Q: What chemical problem does this site pose for a binder?

A: The target, a bacterial helix-turn-helix domain-containing protein, presents greasy helical side chains with charged ones among them, next to a strand with an open edge. A binder has to cover the hydrocarbon while accommodating those charges and backbone groups. All structures and outcomes here come from a model, so they are plausible but untested predictions.

Q: These are the starting sequences.

Target: MNLGDIGTYIRERRRVLGITLKDLAELSGIGINTLNKIELGQANPTFRILMELFDVLGLEMSLSPKRTDVMKGPES

Binder, an 81-residue minibinder: MPRIILENVSEDEALRRLREILEAFEENKGVKSLRLEVELENGKRYIFDITREGVKVRSSTMRVTFPFELAKELLEKDENQ

Folding the sequences together gives this model.
Amino acid sequence: MNLGDIGTYIRERRRVLGITLKDLAELSGIGINTLNKIELGQANPTFRILMELFDVLGLEMSLSPKRTDVMKGPES
Amino acid sequence: MPRIILENVSEDEALRRLREILEAFEENKGVKSLRLEVELENGKRYIFDITREGVKVRSSTMRVTFPFELAKELLEKDENQ
Repeated sequence: MNLGDIGTYIRERRRVLGITLKDLAELSGIGINTLNKIELGQANPTFRILMELFDVLGLEMSLSPKRTDVMKGPES
Repeated sequence: MPRIILENVSEDEALRRLREILEAFEENKGVKSLRLEVELENGKRYIFDITREGVKVRSSTMRVTFPFELAKELLEKDENQ
């Protein structure tokens, strides 16, 4: 899973929790426009932003290296 | 496994220290894994399990593993913010 895939996973987790993008913005303290871009894979969020989103959404996942084709197969 | 414990630190300090620790870990090939425990001033707690394969971060609500190089890249972006 790369950074673009993170956005999709965040959106799906948010929708499973039944909260809107506006709700997530309020819970995380992150701007709604930034969150929208993150979910669409159109932003490169900082480590701080990702940690906050992971905390709010209660995410469990493993990310893949994005530069070289390495290690991970298609699933975790 | 060696442990580093940071208590009652700001988010900025925690991110800076994490970056420094990853750099030191990368340079010290004799250390196979390392645990960093962080308690922020706001009471949030994180545990980082650092290996050459990845950096696993845990809190009360989340559990995410970053490839080592990705964690370095993301932390460099935070420092430039």

Each mutant is compared with its parent, the best design so far. What does D to Q at position 78, in the binder's second helix, do?

A: Predicted binding is unchanged. Glutamine keeps aspartate's hydrogen bonds to the target's T46 and the backbone of F47 and R48, but packs less against them. The mutation is not kept.

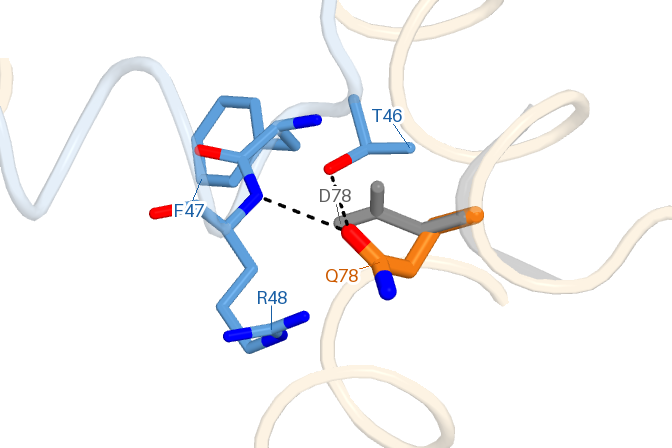
D to Q at position 78 beside target T46, F47 and R48, with the old side chain gray, the new one orange and target residues blue. Only one of the repeated predictions is pictured each time, with dashes for its possible hydrogen bonds; the text goes by what most predictions agree on, which may be fewer bonds.

Q: And K to A at position 77, next door?

A: Predicted affinity stays about level. Lysine hydrogen-bonds to the backbone of target N44 and P45, whereas alanine only grazes T46. Those bonds appear dispensable, though the parent retains its lysine.

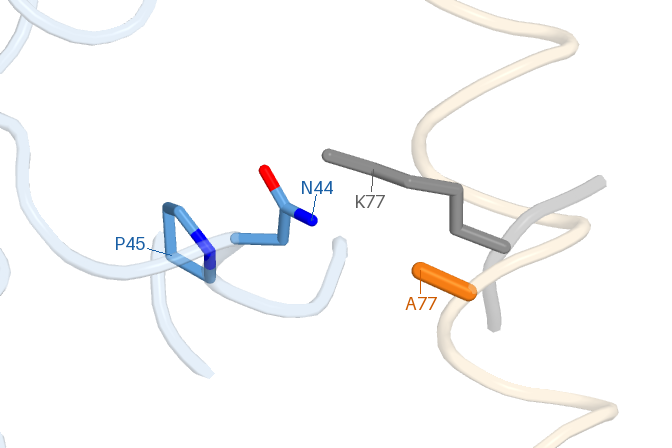
K to A at position 77, with target N44 and P45.

Q: What about L to W at position 15, in the first helix?

A: This is predicted to improve binding. Leucine rests against target F47 and R48, and tryptophan reaches M51 as well, so its broad ring probably covers more greasy surface. The binder's D78 also trades a backbone hydrogen bond with target F47 for a salt bridge with R48. This mutant becomes the parent.

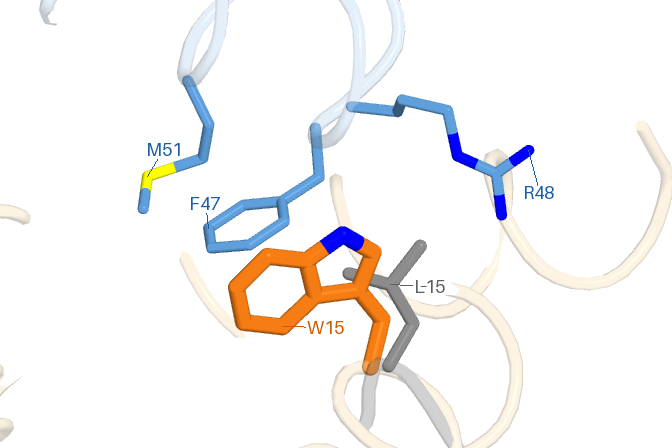
L to W at position 15, with target F47, R48 and M51.

Q: T to N at position 65, in the fifth strand?

A: Predicted binding is unaltered, and threonine stays. Both residues pair with target M61 and L63 through the backbone and lie against S62. Asparagine adds a hydrogen bond to S62, which may merely replace one with water.

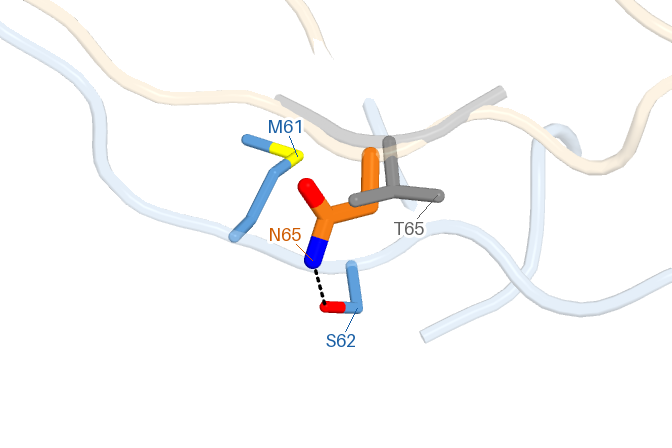
T to N at position 65, with target M61 and S62.

Q: How does Y to R at position 46, in the third strand, fare?

A: Predicted affinity is lower. Tyrosine packs against target M51 and D55 and hydrogen-bonds to D55. Arginine still touches M51 and forms a salt bridge with D55, but the binder's M62 loses contact with target M51 and G58. The ring seems to offer a fit that charge cannot replace.

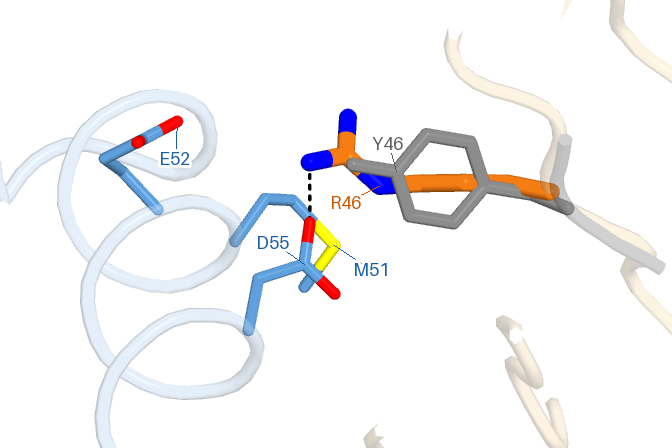
Y to R at position 46, with target M51, E52 and D55.

Q: L to E at position 75, in the second helix?

A: The mutation is predicted to impair binding severely. Leucine sits against target F47, while with glutamate the model finds no reliable arrangement of the complex. Burying a carboxylate against an aromatic ring is probably too costly.

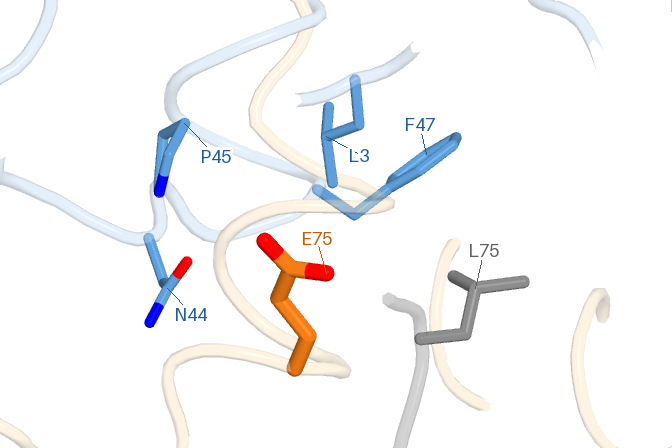
L to E at position 75, overlaid on the parent's pose, with target L3, N44, P45 and F47.

Q: E to L at position 73, in the same helix?

A: Predicted binding is reduced, and the mutant's placement is uncertain. The glutamate has no consistent contact with the target in this parent, so the contacts leave the loss unexplained.

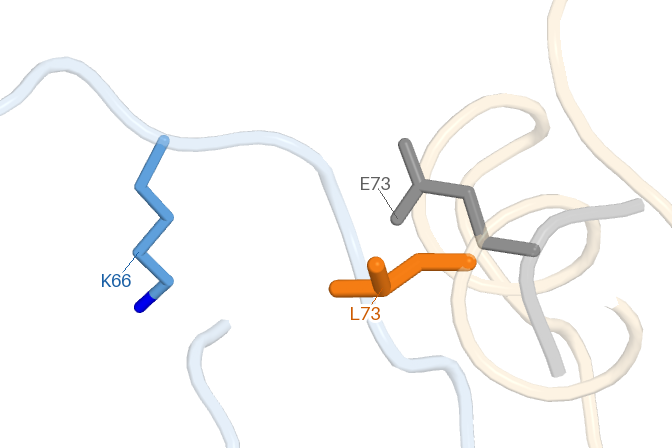
E to L at position 73, with target K66.

Q: What happens with A to L at position 71, also in that helix?

A: It is predicted to boost binding greatly. Alanine makes no lasting contact, but leucine reaches target F47, plausibly filling a gap beside the ring. The gain comes even though the binder's L18 and F48 lose contact with F47, and its V57 with target M51. The mutation joins W15 in the new parent.

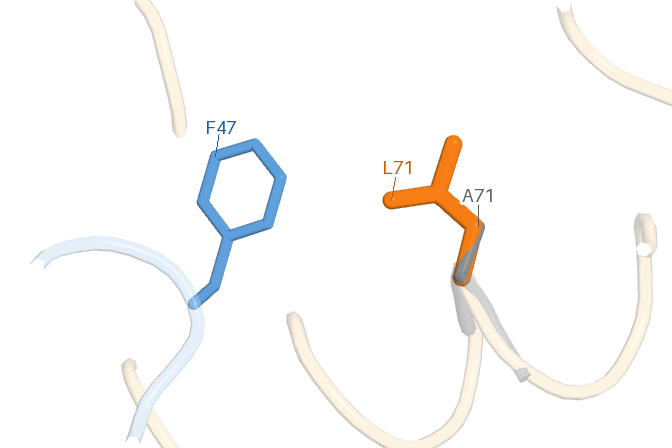
A to L at position 71, with target F47.

Q: R to W at position 63, in the fifth strand?

A: Predicted affinity is lower. Both residues make the same backbone hydrogen bonds with target L59 and M61, so the contacts give no clear cause. A flexible, positive side chain may suit the neighbourhood of target E60 better than a bulky ring.

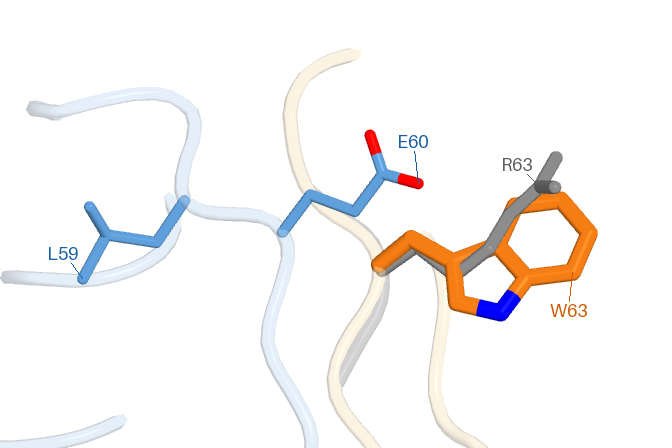
R to W at position 63, with target L59 and E60.

Q: What does D to Q at position 78 do in the present parent?

A: Here predicted affinity is higher. Aspartate packs against target F47 and R48 and forms a salt bridge with R48. Glutamine instead hydrogen-bonds to the backbone of both, while the binder's E11 gains a salt bridge to R48 and its W15 loses contact with that arginine. The same mutation was neutral before W15 and L71 arrived, so its value evidently depends on its surroundings. Q78 is carried forward.

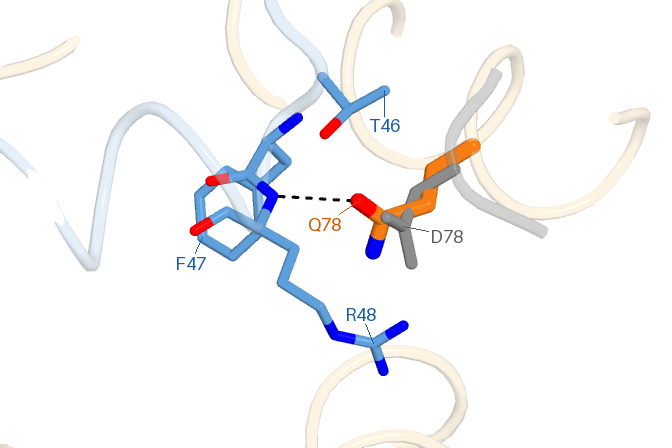
D to Q at position 78, with target T46, F47 and R48.

Q: E to Q at position 69, in the second helix?

A: Predicted binding is essentially unchanged, so the parent stands. Neither side chain has a persistent target contact. The salt bridge from binder R63 to target E60 disappears, at no apparent cost.

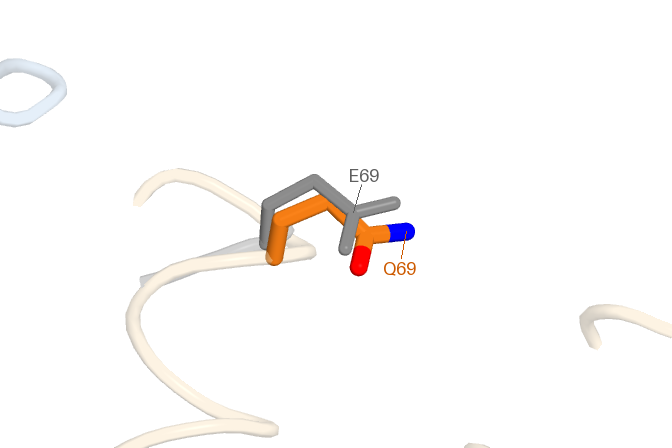
E to Q at position 69, with no target residue near enough to draw.

Q: And E to R at position 73?

A: This is predicted to diminish binding. Glutamate just brushes target K66, and arginine makes no regular contact. Since leucine also did worse here, the negative charge may help, either near K66 or within the binder, though so faint a contact is weak evidence.

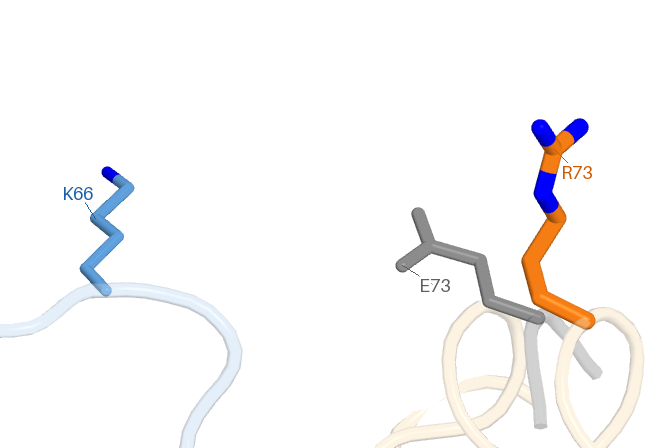
E to R at position 73, with target K66.

Q: R to K at position 63?

A: Predicted affinity holds steady, and arginine remains. Lysine preserves the backbone bonds to target L59 and M61 but lacks the packing and salt bridge that arginine makes with E60 in this parent. Taken with the tryptophan result, this suggests that a long, positive side chain suffices without that particular bridge.

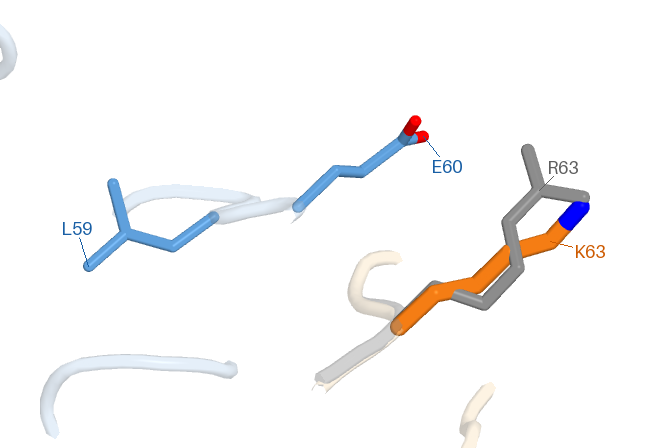
R to K at position 63, with target L59 and E60.

Q: What follows from F to L at position 66, further along that strand?

A: Predicted binding is sharply reduced. Phenylalanine spans target F47, F54 and L63, whereas leucine only skims I6, M61 and L63. The binder's V64 and L70 also lose their hold on target L63. Being hydrophobic is apparently not enough without the ring's size and shape.

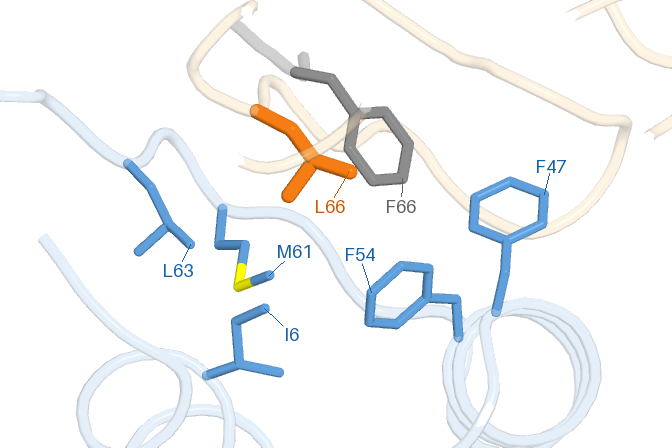
F to L at position 66, with target I6, F47, F54, M61 and L63.

Q: L to K at position 18, in the first helix?

A: Predicted affinity is far lower. Leucine only lightly touches target F47, yet the lysine mutant has no dependable modelled pose. The leucine may support the binder's own core near F47, where a charge would be disruptive.

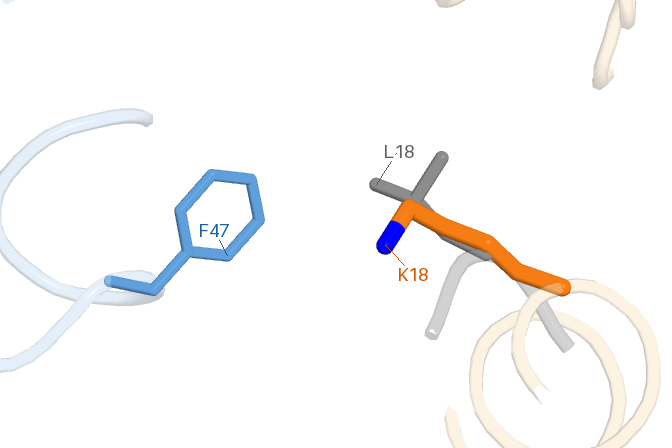
L to K at position 18, overlaid on the parent's pose, with target F47.

Q: Q to Y at position 78?

A: That is predicted to impair binding heavily. Glutamine's hydrogen bonds to the backbone of target F47 and R48 are lost, and tyrosine simply leans on R48. The start of this target helix seems to call for a slimmer polar group that can reach its backbone.

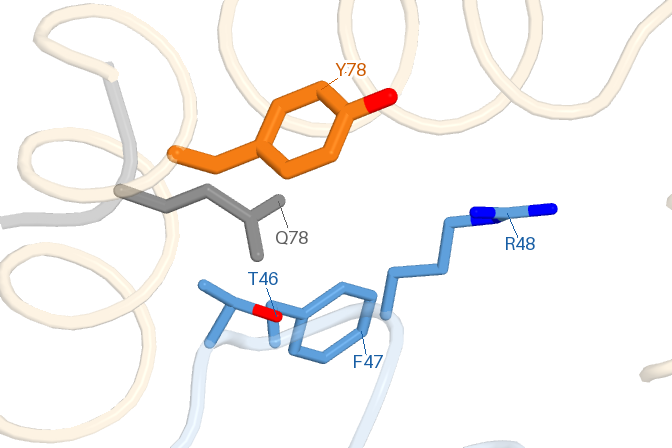
Q to Y at position 78, with target T46, F47 and R48.

Q: How does Y to R at position 46 fare in this parent?

A: Predicted binding is reduced, as before. Arginine keeps contact with target M51 but loses tyrosine's packing and hydrogen bond with D55, this time forming no salt bridge. Both results point to the value of the ring and its hydroxyl.

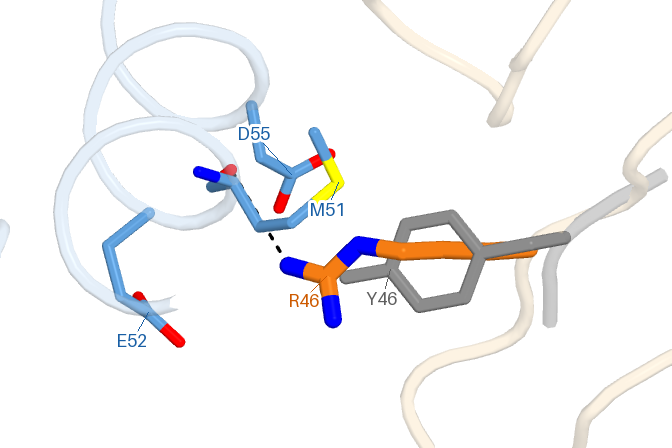
Y to R at position 46, with target M51, E52 and D55.

Q: M to I at position 62, in the loop before the fifth strand?

A: The mutation is predicted to diminish binding substantially. Methionine lies across target M51, F54, D55 and G58, but isoleucine reaches only F54 and G58. The binder's S59 and T61 also lose their hydrogen bonds to D55, and its R63 the bridge to target E60. A new salt bridge from binder K44 to D55 does not compensate. The shorter, branched side chain probably unsettles the loop.

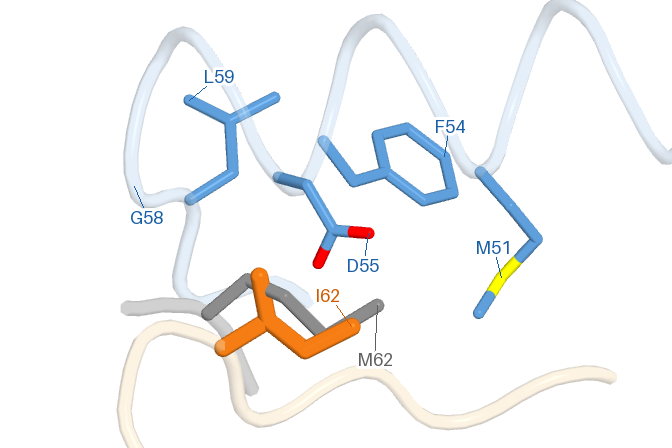
M to I at position 62, with target M51, F54, D55, G58 and L59.

Q: L to W at position 71?

A: Predicted affinity is much lower. Leucine nestles against target F47, while tryptophan leaves the model without a trustworthy complex. The space likely has a size limit, with alanine underfilling it and tryptophan overcrowding it.

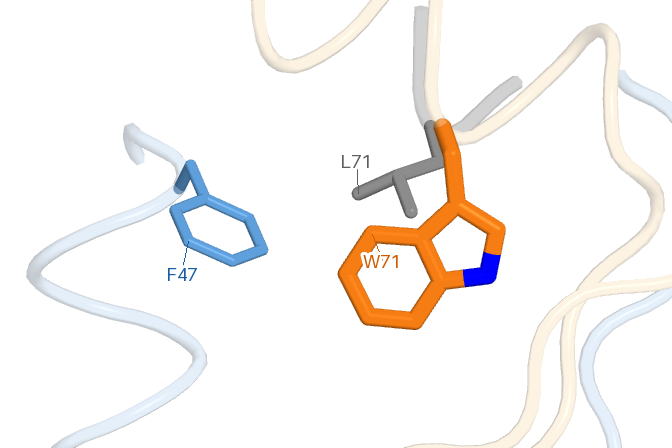
L to W at position 71, overlaid on the parent's pose, with target F47.

Q: Which design is best overall?

A: The one carrying L to W at position 15, A to L at position 71 and D to Q at position 78. Its predicted binding is greatly improved over the start, and its interface is modelled with confidence.

Final sequence: MPRIILENVSEDEAWRRLREILEAFEENKGVKSLRLEVELENGKRYIFDITREGVKVRSSTMRVTFPFELLKELLEKQENQ

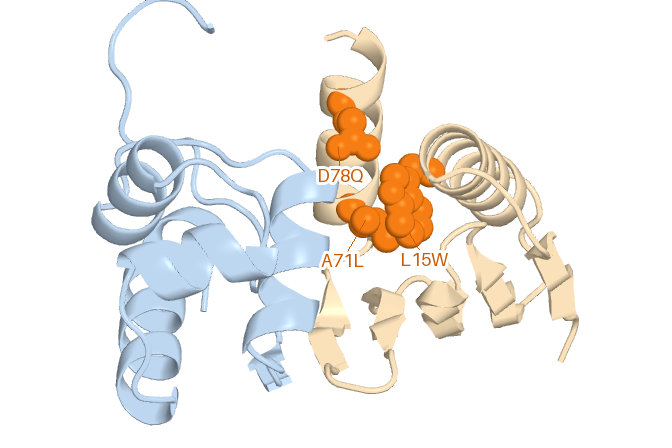
The whole final complex, with the target pale blue, the binder pale orange and side chains that differ from the start as orange spheres.

Q: So what does this target want from a binder?

A: The predictions favor a fitted hydrophobic shell around target F47, built from binder W15, F66, L71, L74 and L75. Position 15 benefits from a broad ring, 66 needs its aromatic reach, and 71 suits a medium aliphatic side chain. Around target M51, F54 and D55, they favor tyrosine at binder position 46 and unbranched methionine at 62, with S59 and T61 supplying hydrogen bonds.

Binder positions 63 and 65 pair with the target strand through the backbone, with arginine or lysine suiting 63. Glutamine at 78 meets the backbone of target F47 and R48, while binder E11 and D12 pair with R48's charge.

The predictions argue against lysine at binder position 18, glutamate at 75, arginine at 46, bulky rings at 63, 71 or 78, leucine at 66, isoleucine at 62, and leucine or arginine in place of E73.